Designing a minibinder against a DUF3151 domain-containing protein

The target is a DUF3151 domain-containing protein from Corynebacterium: MEFKDMMAPPPVQLPDDPAAGKDLLNDDTALTHPDSPSVWAARARRELDGGDVLVAYAYARTGYHRSLDRLRANGWKGWGPVPYSHEPNRGVLESIAMLALTSQAIGDNAEYDRCRQMLSDADPAAAEKLL

The starting binder is: QSREERAEDELYDFIFDFLLAELKDLSEEEIKELSRDMAEAFIDLFFKHPDIEYLVEAIGRVFKGYGASDLSDDDKEVIRKIAEKYQ

Here is the predicted structure of the unmutated complex.
């Protein structure tokens, strides 16, 4: 094993999403748990499916920022695995995916490419599944 | 500074002031980042596809999604005047 392999960070294992067990699309859930990446990703998905691209993008940006907050608070150093198989990580990966998809929808291909690469670095199978 | 950049700055000022008053669960720094991201996205789309009433309506829906109040008629007029200035 090369020294570089020993320097790779361990996979991120987030604690439960703040809105775990709640109806993610309920407005009361968003008001009570505005720090939940899962809440904002679900709302972004709903709006994107409904064709309201700018509203979806705004929600995805919020979910993305909350995701970075959670990752950094839990040992993420800007890189390394964030496995989708660990359910509490899923809201974070879904938020990054929603920023990618909504960026693409508004024509910001540079942001799409950045988010796609970030998601792929975190979990390549999740990037394939969620994009 | 380009026309698009000036429009973005004016819309940012409106968004920031509105959200700072309305979103008590976010830090000022989070509100600055969010407001800049929103202004950038809204102005980029507006310059590609000018539609003042869609812009007003979309901003209102986004704000409500964050738990903010409905835009007043005065708030809507501020957004319209910004859009008209740069349309």

All structures and binding changes described here come from computation, and none has been checked by measurement.

What do Y54Q, in helix 3, and G67Y, in a loop, do to the starting binder? Computed binding goes down. Binder Tyr54 hydrogen-bonds to target Asp52 and rests against target Leu54, while binder Gly67 only grazes target Leu31. The variant cannot be placed reliably on the target. Losing the ring or the flexible glycine could be responsible.

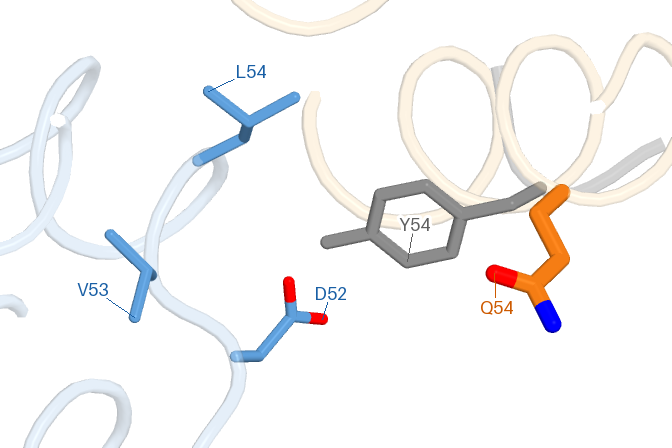
Y54Q is overlaid on the earlier pose near target Asp52, Val53 and Leu54, with the old side chain gray, the new one orange and target residues blue. In every panel, a dashed line is a polar contact in that particular model; the description keeps to bonds found in a majority of the models.

How does the starting design respond to D25V, in a loop, with R61Y, in helix 3? It is predicted to bind worse. Binder Asp25 only brushes target Leu31, but binder Arg61 forms a salt bridge with target Asp52. No dependable pose emerges, possibly because tyrosine cannot supply that positive charge.

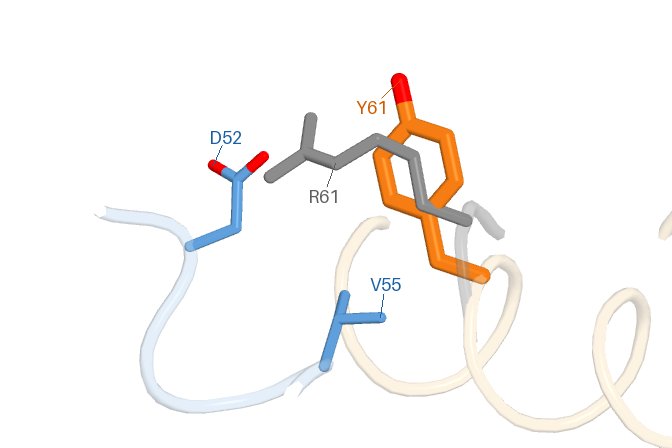
R61Y is shown beside target Asp52 and Val55.

What follows from D37Q in helix 2 and Y66T in helix 3? The pair is predicted to destabilize the complex. Binder Asp37 makes a salt bridge to target Arg61 and a hydrogen bond to His65, while binder Tyr66 lies against target Trp40 and Thr62, hydrogen-bonding to the latter. Glutamine lacks the charge and threonine the reach, so either may contribute, though the new contacts are uncertain.

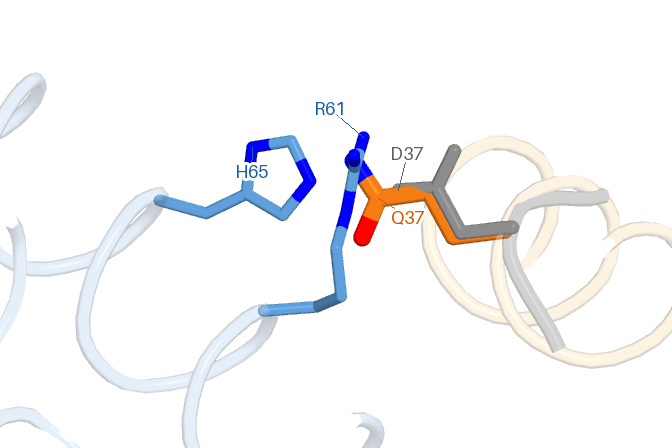
D37Q is overlaid on the earlier pose beside target Arg61 and His65.

Does computed binding change with L45F in helix 2 and R61L in helix 3? It falls, leaving no trustworthy pose. Binder Leu45 sits against target Leu54, where a rigid ring may fit poorly. Leucine at binder position 61, like tyrosine before it, gives up the charge that pairs with target Asp52, but neither trial isolates that loss.

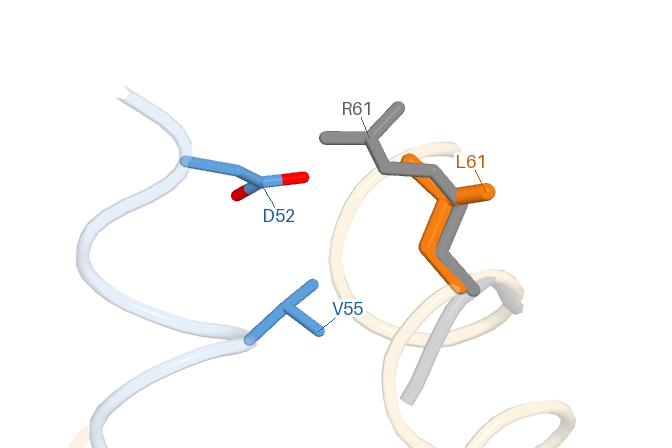
R61L is set on the earlier pose near target Asp52 and Val55.

What does G65A, in helix 3, do on its own? It is predicted to impair binding. The backbone of binder Gly65 hydrogen-bonds to target Arg43. Alanine usually suits a helix, yet this variant has no clear placement, suggesting that the chains approach too closely here for an added methyl group.

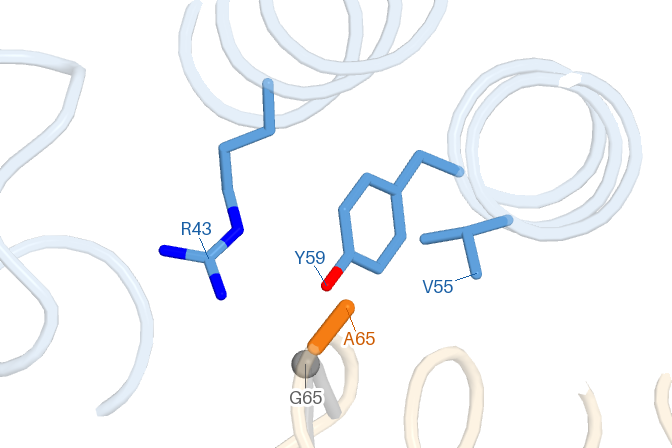
G65A is superimposed on the earlier pose with target Arg43, Val55 and Tyr59.

How do the loop mutation D25L and the helix 3 mutation V62K fare together? Computed binding drops. Binder Asp25 is peripheral, whereas binder Val62 nestles against target Val55 and Ala58. The new arrangement is unresolved, but putting a charged lysine on that nonpolar patch seems the likelier cost.

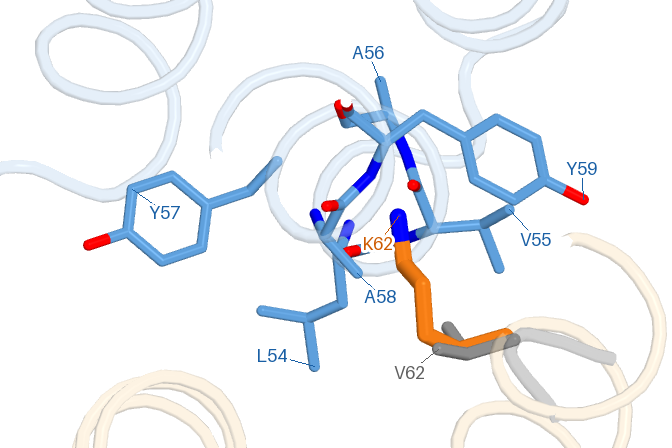
V62K is overlaid on the earlier pose along target Leu54 through Tyr59.

What happens when helix 2 takes both E33H and A41F? The variant is predicted to bind worse. Binder Glu33 makes only glancing contact with target His65, while the small binder Ala41 fits against target Tyr57. Phenylalanine may be too bulky there, although no reliable pose shows this.

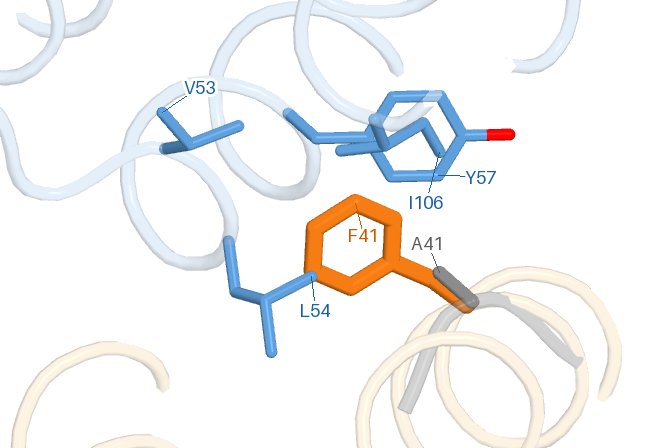
A41F is placed on the earlier pose among target Val53, Leu54, Tyr57 and Ile106.

What is the effect of K48T alone, in helix 2? It is predicted to destabilize the complex. Binder Lys48 only skims target Ile106 and Gly107, and the threonine variant has no convincing placement. Such light contacts do not explain the result.

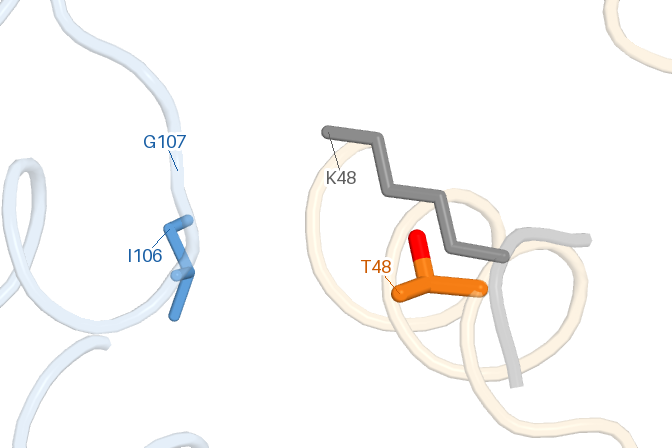
K48T is overlaid on the earlier pose beside target Ile106 and Gly107.

Where does computed binding go with A41V and K48H, both in helix 2? It goes down, with the pose left uncertain. Branched valine may crowd target Tyr57 where alanine fits, but its effect cannot be separated from that of histidine near target Ile106.

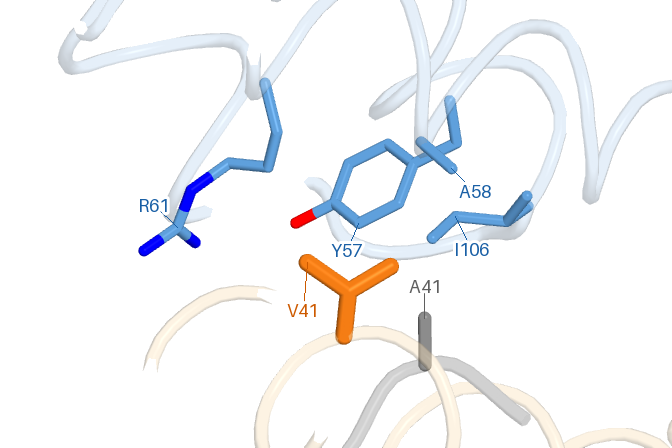
A41V is shown with target Tyr57, Ala58, Arg61 and Ile106.

What about A41K by itself? This mutation is predicted to impair binding, so the starting sequence remains the working design. Lysine replaces a methyl group facing target Tyr57 with a long, charged chain near target Arg61. Crowding and repulsion are both plausible, though the variant's contacts cannot be established.

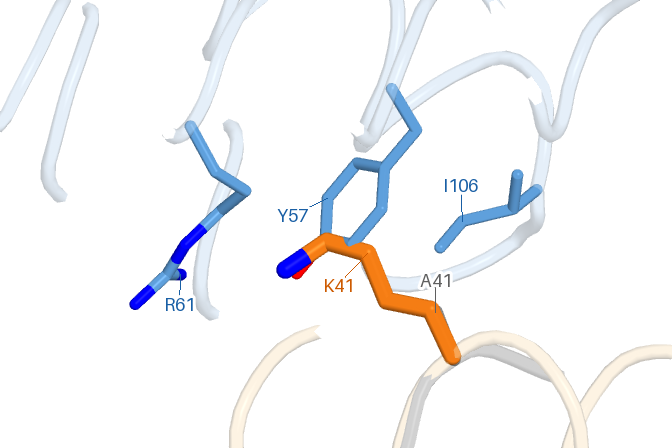
A41K is set on the earlier pose near target Tyr57, Arg61 and Ile106.

How do E30S and L45I, both in helix 2, affect the complex? They are predicted to stabilize it, and both enter the working design. Binder Glu30 pairs with target Arg66 but also lies near the negative Asp69; serine gives up both interactions and just grazes target His65. Binder Ile45 keeps leucine's contact with target Leu54 and adds Ile106. Less repulsion, broader nonpolar packing or both could account for the gain.

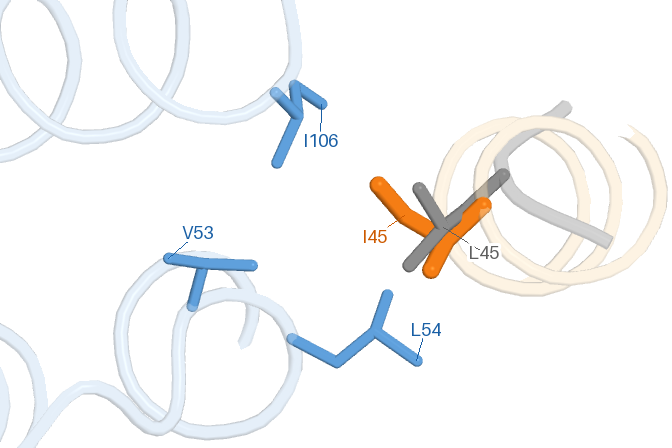
L45I is shown against target Val53, Leu54 and Ile106.

What does D37I, in helix 2, do to this working design? Computed binding falls sharply, and the mutation is dropped. Binder Asp37 lies against target Arg61 and forms a salt bridge with it, whereas the isoleucine variant finds no dependable pose. A nonpolar side chain probably suits this charged part of the target poorly.

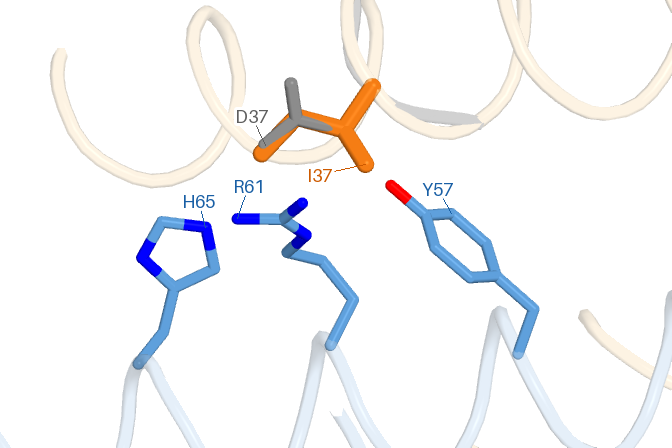
D37I is superimposed on the earlier pose with target Tyr57, Arg61 and His65.

How does the working design fare with K48I in helix 2? It is predicted to bind far better, and the mutation is kept. Where lysine hardly reaches target Ile106 and Gly107, isoleucine packs against Ile106 and Asp108. Elsewhere, binder Asp37 gains contact with target Thr62 and a salt bridge to Arg66, and binder Glu40 settles against target Arg61. Since threonine, also branched but smaller and polar, lowers computed binding in the starting design, nonpolar bulk may be what counts here.

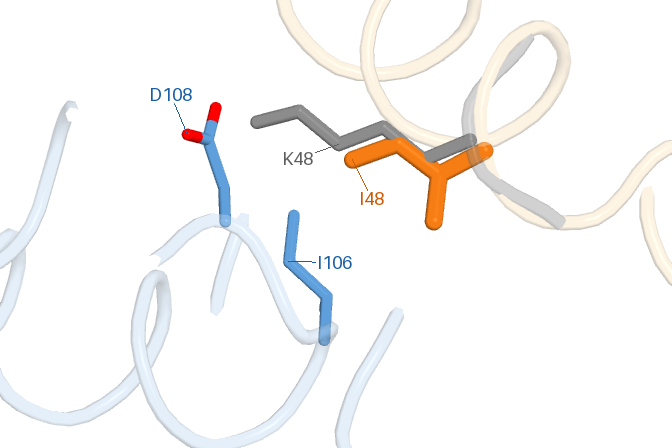
K48I is shown beside target Ile106 and Asp108, with the old binder overlaid on the new pose.

What comes of D37E and I45L, both in helix 2? They are predicted to destabilize the complex greatly, and neither is retained. Binder Asp37 touches target Thr62 and His65 and pairs with Arg66, while the longer glutamate keeps only His65, adding a hydrogen bond to it. Binder Leu45 holds target Leu54 and Tyr57 but loses Ile106. Binder Tyr54 gains a hydrogen bond to target Asp52, yet binder Leu26 leaves target Pro34, and binder Glu40 leaves target Arg61 and His65. Side-chain shape seems to matter at one or both sites even when charge is conserved.

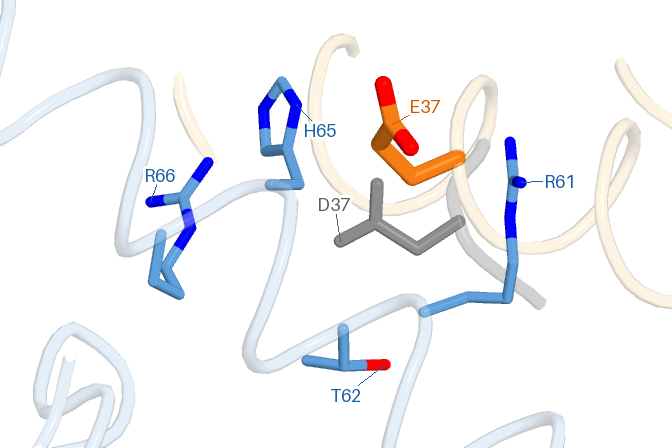
D37E is shown among target Arg61, Thr62, His65 and Arg66.

What results from F18K in helix 1 together with E33K in helix 2? Computed binding goes up substantially, and both join the working design. Binder Glu33 rests on target Arg66, close to the like-charged Asp69. Lysine keeps that packing and forms a salt bridge with Asp69, although its own charge now sits near Arg66. Binder position 18 has no consistent target contact before or after, so the new bridge is the more evident explanation, but the trial does not isolate it.

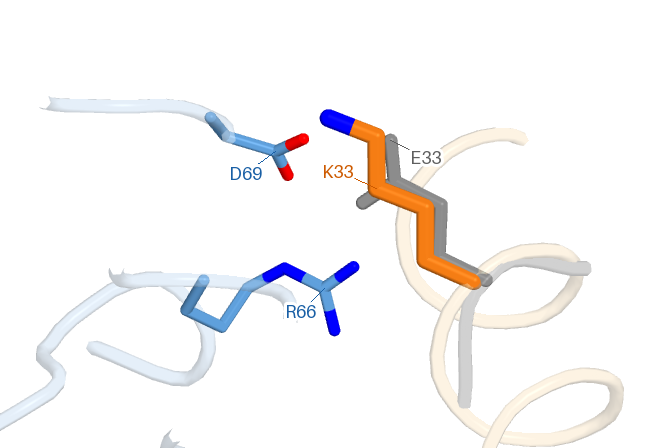
E33K is shown with target Arg66 and Asp69.

How does the combination of A41E and I45T in helix 2 turn out? It is predicted to impair binding severely and is set aside. Binder Ala41 is tucked against target Tyr57, Ala58 and Arg61, and binder Ile45 against target Leu54 and Tyr57. The variant docks differently: its Glu41 meets target Phe3, Lys4 and Met7, with a salt bridge to Lys4, and its Thr45 meets target Trp79. Making this binder face more polar probably spoils its fit at the original site.

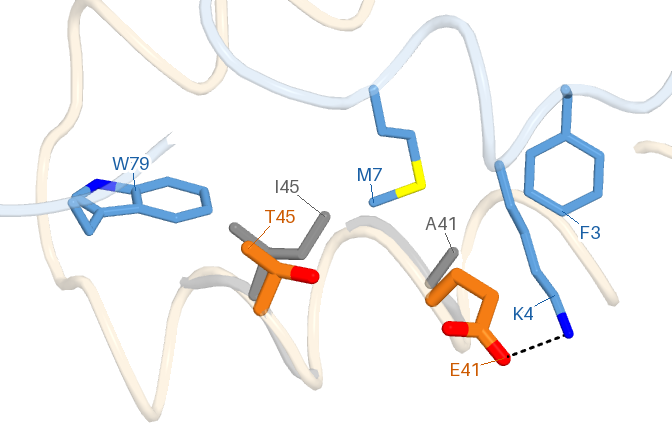
A41E and I45T are shown with target Phe3, Lys4, Met7 and Trp79, with the old binder overlaid on the new pose.

What does A41R alone do to the working design? The variant is predicted to bind far worse and is not kept. Alanine fits among target Tyr57, Ala58 and Arg61, while arginine yields no credible pose. Repulsion from target Arg61 may contribute, but greater size is the feature shared by every replacement tried here.

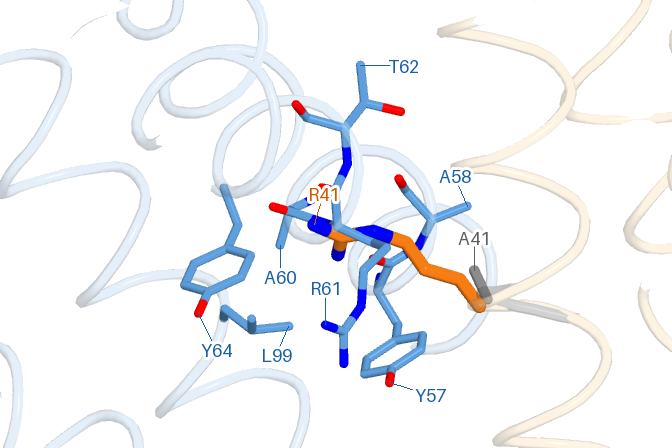
A41R is placed on the earlier pose among target residues including Tyr57, Ala58 and Arg61.

The best design overall carries F18K, E30S, E33K, L45I and K48I, has a confidently modelled interface, and is predicted to bind far better than the start: QSREERAEDELYDFIFDKLLAELKDLSEESIKKLSRDMAEAFIDIFFIHPDIEYLVEAIGRVFKGYGASDLSDDDKEVIRKIAEKYQ

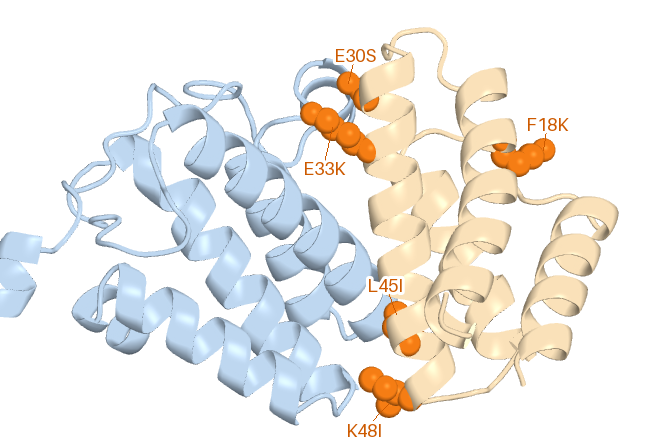
The final complex is shown with the target pale blue, the binder pale orange and the side chains that differ from the start as orange spheres.

The predictions favor a binder that meets this target with helices 2 and 3, covering target Leu54, Tyr57 and Ile106 with nonpolar side chains. Isoleucine at binder position 48 has the clearest support, while isoleucine at 45 is supported only by paired mutations. Close approaches favor small residues: binder Ala41 against target Tyr57, Ala58 and Arg61, and binder Gly65 beside target Arg43.

Around that core, the predictions favor matched charges. Binder Lys33 pairs with target Asp69, binder Asp37 with target Arg66, and the untested binder Glu40 and Asp44 with target Arg61. On helix 3, binder Tyr54, Arg61, Val62 and Tyr66 meet target Leu54, Asp52, Val55 and Trp40 respectively, and appear worth keeping, though each is changed only alongside another mutation. The changes to avoid, by these predictions, are added bulk at binder positions 41 and 65, a nonpolar replacement for Asp37, and probably polar side chains where Ile45, Ile48 and Val62 meet the target.